Antibody Fv design against a Neolewinella aurantiaca core-binding domain

The target is the core-binding (CB) domain-containing protein of Neolewinella aurantiaca: MAHHPDCQPDIDRFVAHLRVAGMTSSTIINYARSLRDLMEYHHAEADAITARDILAFLAEREKSIGKSTLNTLCYALKYFYGKVLGDPDRIAVDFEDQLRNFSSRQANQFQPQTAR

The starting Fv, with heavy (HC) and light (LC) chains each numbered sequentially: VH: DVQLQESGPSLVKPSQTLSLTCSVTGDSISYGSWSWIRKFPGNRLEYMGYVGSYGQTYYNPSLKSRISITRDTSKNQYYLDLNSVTTEDTATYYCANFNLSYWGQGTLVTVSA VL: DIVLTQSPATLSVTPGNSVSLSCRASQSVLRNLHWYQQKSHESPRLLIKYASKRASGIPSRFRGRGRGTRFRLSINSVETEDFGMYFCQQSYDRPFTFGGGTKLEIK

Computed backbone of the complex, before any changes:
């Protein structure tokens, strides 16, 4: 029997950090959802999700959400990896350009199993 | 500071299982992912795989189904089992954290009859 | 697998001179390229993370640059303690891979 990774410990850590930082309830809910969506998309704990995995997730979400919502999603994930995991470079400061290039390459090439 | 230390036999016979232990101090293995890497004679490094904080594993496809990485959070240890070894598995084996910023000292394992 | 090709395989240098080591990736790894030093009978030591950021305690004579598929490690005014092996490693996608190494030796 296969088990999905339990993402609740990473989510709980994120929420606790956001509360200590004084974030609003609305921000905490949206940021936690962003991390949960990433982890569920890859069936993986947050620490094991690579830069390529993050780009693949964002490229897929780009198909169904607006640019403003996508930017908020990116900032939530950047906050988590930077402030909670201490790895700010996992999502580079120029992530919009990185995402544009990644999405353009997927549109121009056959990419086996880039989505999960 | 985080310290990792490999332990296990230095000599293993062909067809047997190579079993190593990584003992971690200064951090809990209950958080994050923890890796095994090996260095062959001739200075070639190979990332073998990791075990995550929820027991989820990743194995390099080059090792196919021969590899198993497990952990015991109560002992703060994680383990490598490599089945059906051959002389080509002779290498120095390292444990390391996920982003490979902390490494153990390494243990040479020789596979020989 | 993402292949990392390091050149040259061996680099001979007189202490005090500066050197540059190359790492080329078979596909873009963005800035997810890291440099390690390994001296005889030691474990790898992280020097540079994310192409250009020195790890804690690394002297400023070590500098990294690059993105995408082409990366370089520079060592200004090589010291006798700098001789050994240098490896690049990518963390962009699994399996994580290493370059074949560059041996830095005294001329």
């Amino acid at each position: 029997m296969a088990h999905h990774p339990d993402c609740q410990p990473d989510i709980d850590r994120f929420v606790a950090h956001l509360r200590v930082a004084g974030m609003t309830s609305s921000t905490i809910i949206n940021y936690a959802r962003s991390l949960r969506d990433l982890m569920e998309y890859h069936h993986a704990e947050a620490d094991a999700i690579t830069a390529r995995d993050i780009l693949a997730f964002l490229a897929e979400r780009e198909k169904s959400i607006g640019k403003s919502t996508l930017n908020t999603l990116c900032y939530a994930l950047k906050y988590f990896y930077g402030k909670v995991l201490g790895d700010p470079d996992r999502i580079a400061v120029d992530f919009e350009d990185q995402l544009r290039n990644f999405s353009s390459r997927q549109a121009n090439q056959f990419q086996p199993q880039t989505a999960r | 500071d985080v310290q990792l230390q490999e332990s296990g036999p230095s000599l293993v016979k062909p067809s047997q299982t190579l079993s190593l232990t990584c003992s971690v101090t200064g951090d809990s293995i209950s958080y994050g992912s923890w890796s095994w890497i090996r260095k062959f004679p001739g200075n070639r490094l190979e990332y073998m795989g990791y075990v995550g904080s929820y027991g989820q594993t990743y194995y390099n496809p080059s090792l196919k189904s021969r590899i198993s990485i497990t952990r015991d959070t109560s002992k703060n240890q994680y383990y490598l089992d490599l089945n059906s070894v051959t002389t080509e598995d002779t290498a120095t084996y390292y444990c390391a954290n996920f982003n490979l910023s902390y490494w153990g000292q390494g243990t040479l394992v020789t596979v020989s009859a | 697998d993402i292949v990392l090709t390091q050149s040259p395989a061996t680099l001979s240098v007189t202490p005090g001179n500066s050197v540059s080591l190359s790492c080329r990736a078979s596909q873009s790894v963005l800035r997810n390229l890291h440099w390690y030093q390994q001296k005889s009978h030691e474990s790898p030591r992280l020097l540079i993370k994310y192409a250009s950021k020195r790890a804690s305690g690394i002297p400023s004579r070590f500098r990294g640059r690059g993105r995408g598929t082409r990366f370089r490690l520079s060592i200004n005014s090589v010291e006798t303690e700098d001789f050994g092996m240098y490896f690049c490693q990518q963390s962009y996608d699994r399996p994580f891979t290493f370059g074949g190494g560059t041996k830095l030796e005294i001329k």

All structures and binding effects here are computed, not measured.

The first candidate is LC D93G. The aspartate forms a salt bridge with target R52 but also lies near the like charge of target D53. Our calculations indicate that D93G is neutral toward complex formation, so the starting design remains the template, the best design so far. The glycine only grazes target T50, and HC Q56 loses a hydrogen bond to the target H43 backbone. Losing an attraction and a repulsion together may roughly cancel out.

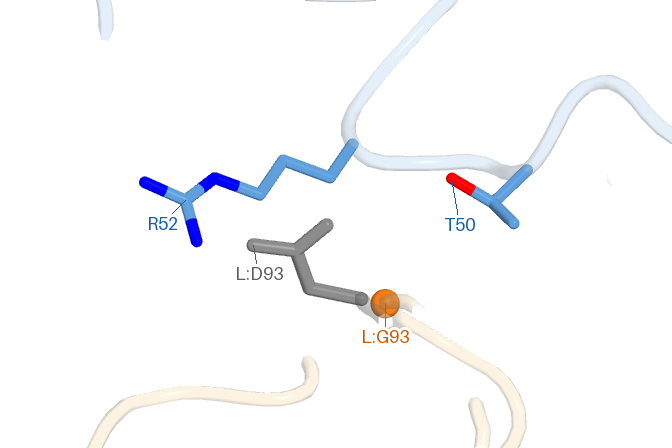
LC D93G near target T50 and R52, with the old side chain gray, the new one orange and target residues blue. The close-ups each come from a single predicted structure, whose polar contacts are dashed; the text goes by what most predictions agree on, which may be fewer bonds.

HC F98R/LC D93W changes a phenylalanine that rests against target D47 and A48, along with the aspartate paired with R52. The predicted interaction suffers greatly. The model cannot place this variant reliably, and either mutation could be responsible.

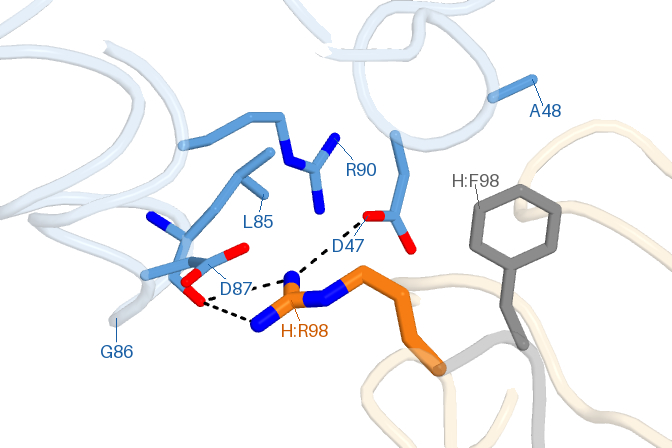
HC F98R with target D47, A48 and D87.

In LC L30R/Y50F, the original leucine touches target Q98, while the tyrosine lies against target D87 and D89 and hydrogen-bonds to D87. The pair is likely a major setback. No dependable binding arrangement emerges. Phenylalanine lacks the hydroxyl for that bond, but its effect cannot be separated from the arginine's.

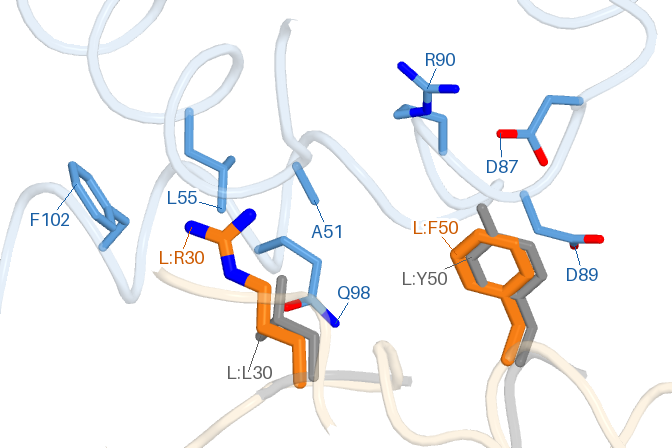
LC L30R/Y50F overlaid on the earlier pose, with target D87, D89 and Q98.

LC S28N replaces a serine with no steady target contact. If it is introduced, binding is expected to stay about the same. The asparagine just brushes target Q98, probably too lightly to matter, and the template is unchanged.

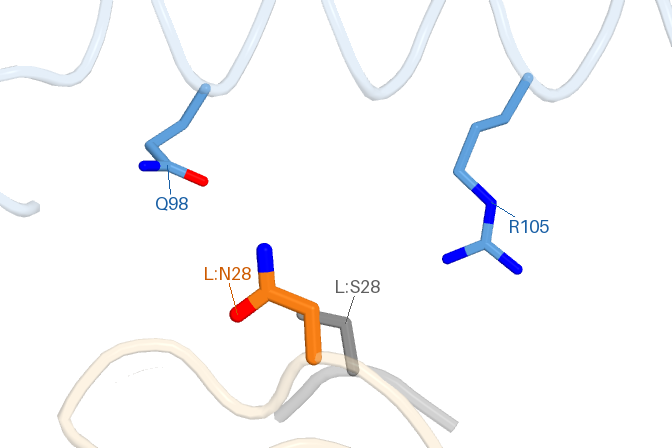
LC S28N near target Q98 and R105.

LC R94E reverses the charge of an arginine that forms a salt bridge with target D53 and a hydrogen bond to the target A48 backbone. This form is predicted to perform far worse than the template. Its position on the target becomes uncertain. Glutamate can make neither interaction and would face another acid, which plausibly explains the loss.

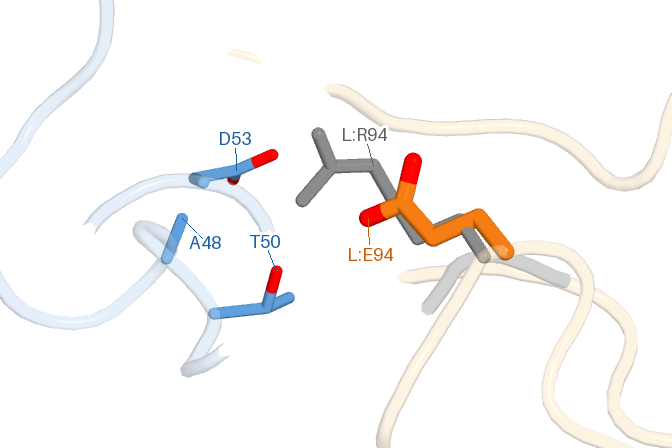
LC R94E overlaid on the earlier pose, with target A48, T50 and D53.

The next candidate is HC Q56H/LC L30I/LC R31I. The glutamine hydrogen-bonds to the target H43 backbone, the leucine touches target Q98, and the arginine has no steady partner. As far as predicted binding goes, the combination is beneficial, and it becomes the template. HC H56 now lies against target D6 and hydrogen-bonds to it, LC I30 keeps the Q98 contact, and LC I31 skims target D89 and A92. Histidine is a reasonable partner for an acid, but the gain belongs to the set as a whole.

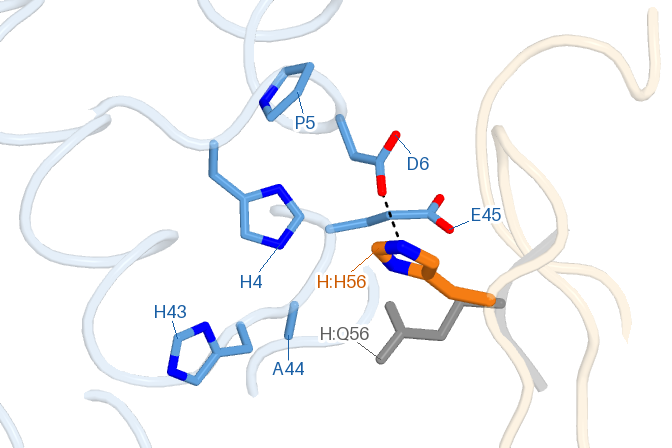
HC Q56H with target D6, H43 and E45.

LC Y50T shrinks the tyrosine that hydrogen-bonds to target D87 and now covers D87, D89 and R90. Our calculations indicate that it disfavors complex formation. Threonine touches and hydrogen-bonds to D89 alone, suggesting that a short side chain cannot replace the ring's reach across this patch.

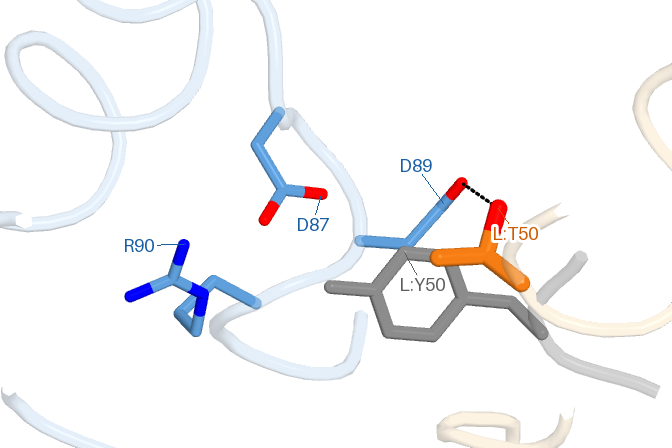
LC Y50T with target D87, D89 and R90.

LC Y50E/F96R alters the same tyrosine and a phenylalanine that sits against target T50. The modelled interaction suffers severely. No reliable pose is found. Glutamate would face two target aspartates and arginine would put a charge into a packing site, so either could do the damage.

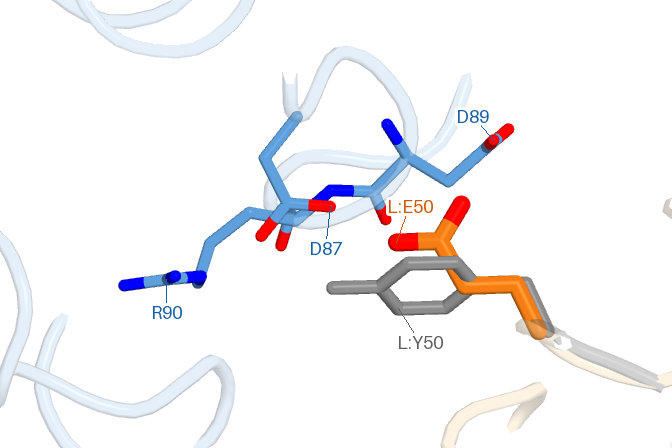
LC Y50E overlaid on the earlier pose, with target D87, D89 and R90.

HC Y54T/LC Y92V removes two tyrosines. The first contacts target D6 and P9; the second lies along target A51 and R52, with its backbone hydrogen-bonded to target T50. This is likely a large setback. The model settles on no clear complex, perhaps because small branched residues cover much less surface, though the two effects cannot be separated.

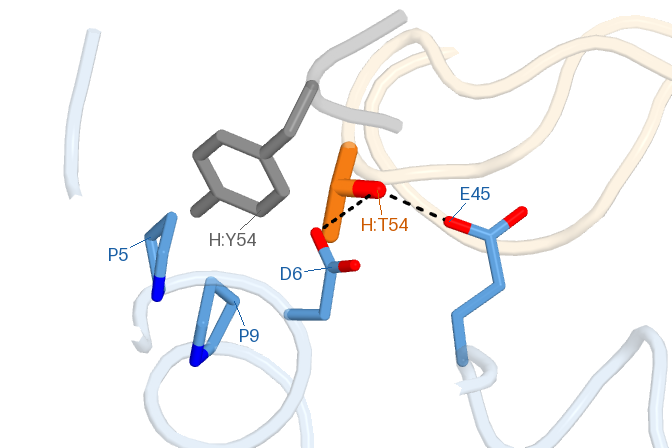
HC Y54T with target D6, P9 and E45.

HC Y31S/N99K changes two residues that have no steady target contact. If both are introduced, binding is predicted to improve, and this candidate becomes the template. HC S31 still has no partner, but HC K99 reaches target D87, and HC Y54 gains a backbone hydrogen bond to target E45. A positive charge beside D87 is a plausible benefit, although no salt bridge appears and the lysine is not tested alone.

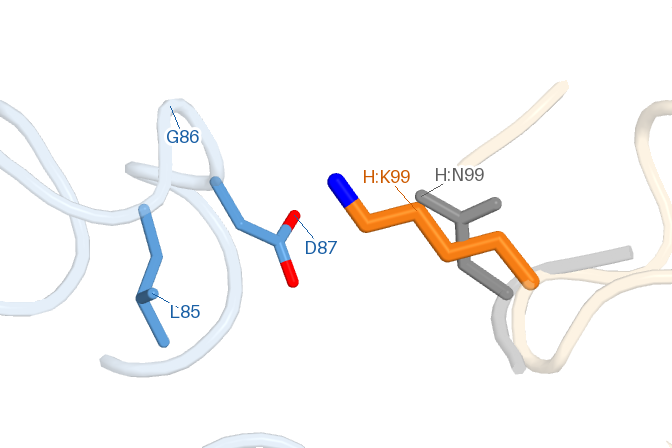
HC N99K with target L85, G86 and D87.

HC Y54N replaces a tyrosine that now contacts target D6, P9 and E45, hydrogen-bonds to target D10, and bonds to E45 through its backbone. The N54 form is predicted to perform worse than the template. Asparagine engages only E45. HC S33 gains a hydrogen bond to E45, while LC Y92 loses contact with target L55. The ring's coverage and its bond to D10 appear to be worth more than the added bonding at E45.

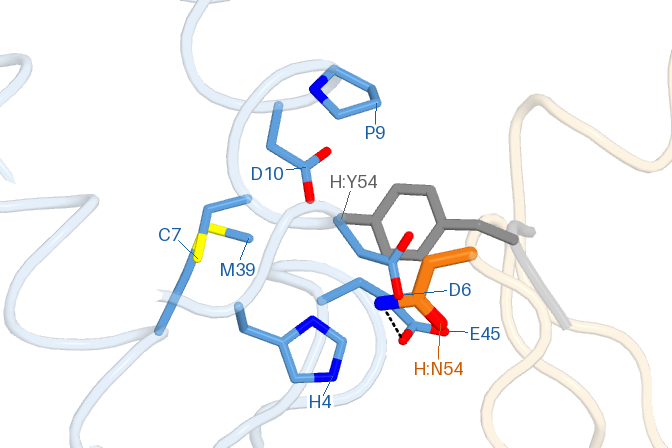
HC Y54N with target D6, P9, D10 and E45.

HC G52I/LC F96V enlarges a glycine that grazes target E45 and shrinks the phenylalanine against target T50. For predicted binding, the pair is detrimental. HC I52 presses against E45, but HC S53 and Y54 lose their hydrogen bonds to it, and LC V96 has no steady contact. Gains elsewhere, including a bond from HC K99 to the target L85 backbone, do not compensate. Crowding at E45, lost packing at T50 or both may be responsible.

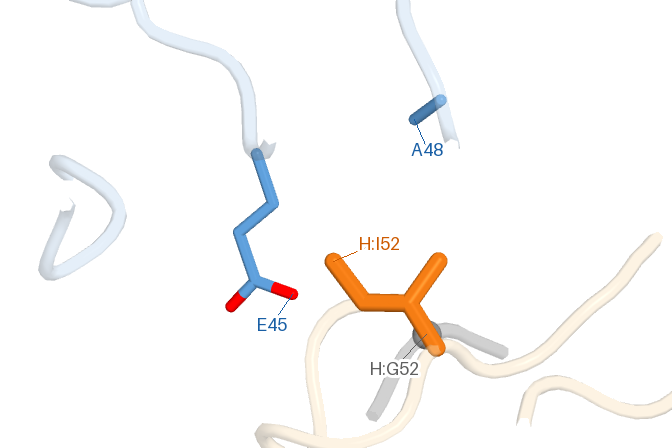
HC G52I with target E45 and A48.

LC F96Y adds a hydroxyl to the ring against target T50. Our calculations indicate that this disfavors complex formation. The tyrosine keeps that contact, and others appear, including HC K99 with the target L85 backbone, so the contacts do not explain the decline. The hydroxyl may simply lack a good partner.

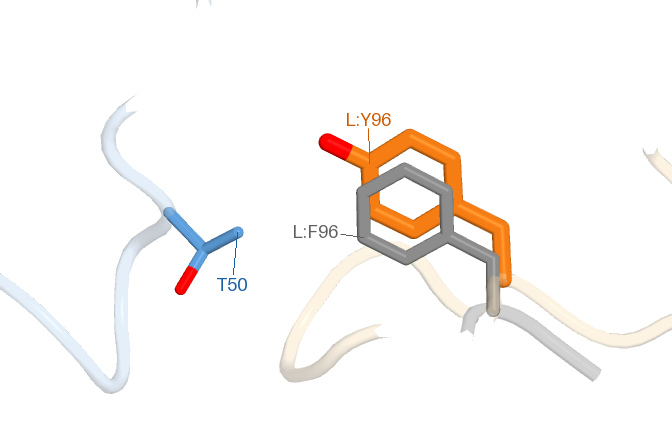
LC F96Y with target T50.

HC Y54W/HC G55A/LC D93G changes the tyrosine bonded to target D10, a glycine at the edge of target E45, and the aspartate paired with target R52. The predicted interaction suffers. Tryptophan contacts target D6, M39 and E45 and bonds to the D6 backbone, but gives up P9 and D10. Alanine makes no steady contact, and LC G93 only brushes target T50 and R52. Because D93G was neutral on an earlier template, the HC mutations are the likelier cause.

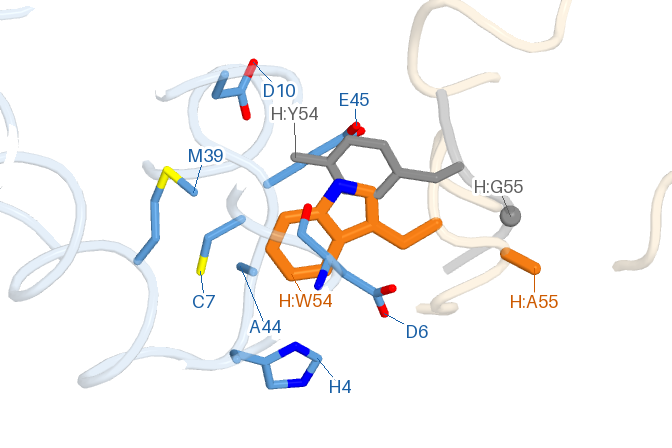
HC Y54W/G55A with target D6, D10, M39 and E45.

LC D93R puts a positive charge in place of the aspartate that lies between target R52 and D53. It is likely a major setback. The pose shifts, the arginine finds no steady partner, and HC Y50 loses contact with target A48. Since glycine is tolerated here, bulk or repulsion from R52 probably matters more than the missing salt bridge.

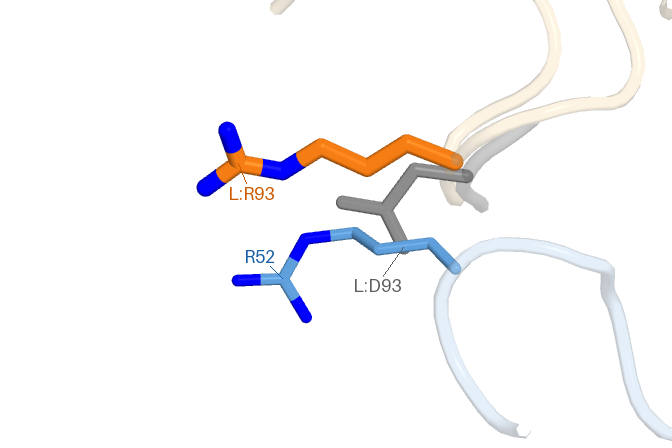
LC D93R with target R52.

HC Y54F/LC S91Y removes the hydroxyl from the tyrosine bonded to target D10 and enlarges a serine that skims target T50. With both introduced, binding is expected to weaken. HC F54 retains only target D6, and LC Y91 gets no better hold on T50. HC S33 gains bonds to target E45, but the HC Y50 contact with target A48 and a backbone bond between LC Y92 and target R52 disappear. The hydroxyl may help seat the ring, though S91Y could also contribute.

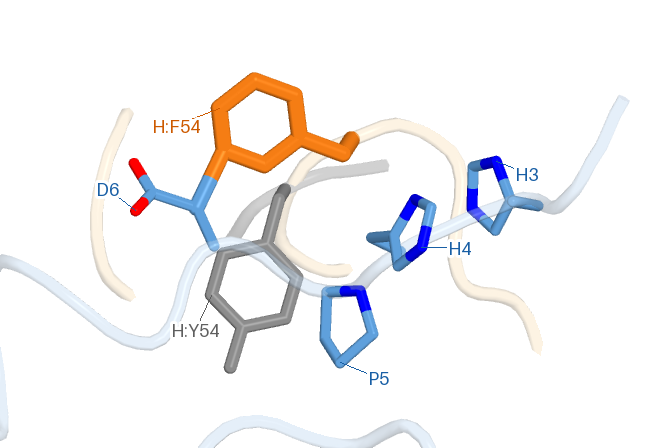
HC Y54F with target P5 and D6, the old binder overlaid on the new pose.

HC Y50F/HC Y54M/LC S91Y changes the tyrosine against target A48, the tyrosine spanning target D6, P9, D10 and E45, and the serine near target T50. This form is predicted to perform worse than the template. HC F50 keeps A48, and LC Y91 again only skims T50. Methionine holds P9 and E45 but loses D6 and D10. That loss fits the other HC Y54 variants, although it is not isolated here.

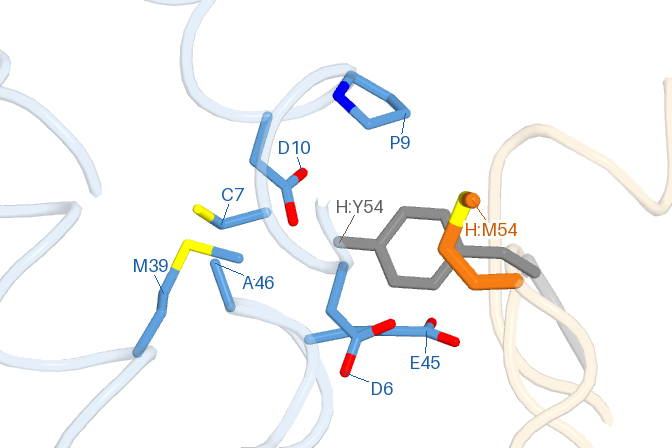
HC Y54M with target D6, P9, D10 and E45.

HC W34R replaces a tryptophan with no steady target contact. As far as predicted binding goes, it is beneficial, and it becomes the template. The arginine makes no steady contact either. HC H56 gains packing against target D6, while HC S53 loses a hydrogen bond to target E45 and LC Y92 loses target L55. These changes do not clearly explain the gain, which may come from reshaping the loop or adding positive charge near an acidic surface.

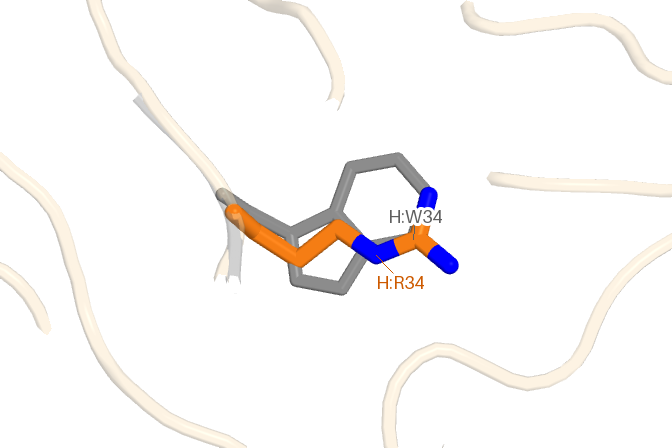
HC W34R, with no target residue close enough to be drawn.

The best design overall carries HC Y31S/W34R/Q56H/N99K and LC L30I/R31I. It has a confidently modelled interface and is predicted to bind far better than the starting Fv: VH: DVQLQESGPSLVKPSQTLSLTCSVTGDSISSGSRSWIRKFPGNRLEYMGYVGSYGHTYYNPSLKSRISITRDTSKNQYYLDLNSVTTEDTATYYCANFKLSYWGQGTLVTVSA VL: DIVLTQSPATLSVTPGNSVSLSCRASQSVIINLHWYQQKSHESPRLLIKYASKRASGIPSRFRGRGRGTRFRLSINSVETEDFGMYFCQQSYDRPFTFGGGTKLEIK

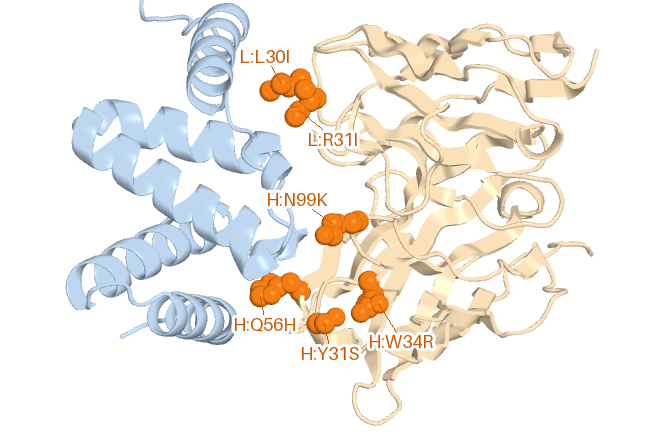
The final complex, with the target pale blue, the binder pale orange and the side chains that differ from the start as orange spheres.

The predictions favor a binder that meets this largely acidic surface with hydrogen-bond donors, positive charges and well-fitted rings. Around target D6, D10 and E45, they favor tyrosine at HC 54, where every candidate with a replacement does worse. The best design supports it with HC H56 and backbone bonds from HC 53 to 56 to E45. Target D47 and A48 are met by HC S33, Y50 and F98, and target T50 by LC F96, which is preferred to tyrosine.

Around target R52 and D53, the predictions favor arginine at LC 94 and aspartate or glycine at LC 93, with LC Y92 alongside. At target D87 and D89, they favor tyrosine at LC 50, flanked in the best design by HC K99 and LC K53. LC I30 contacts target Q98, and framework LC R67 forms a salt bridge with target D94. The clearest things to avoid are like charges facing each other, as in LC R94E and D93R, and small residues in place of the tyrosines at HC 54 and LC 50.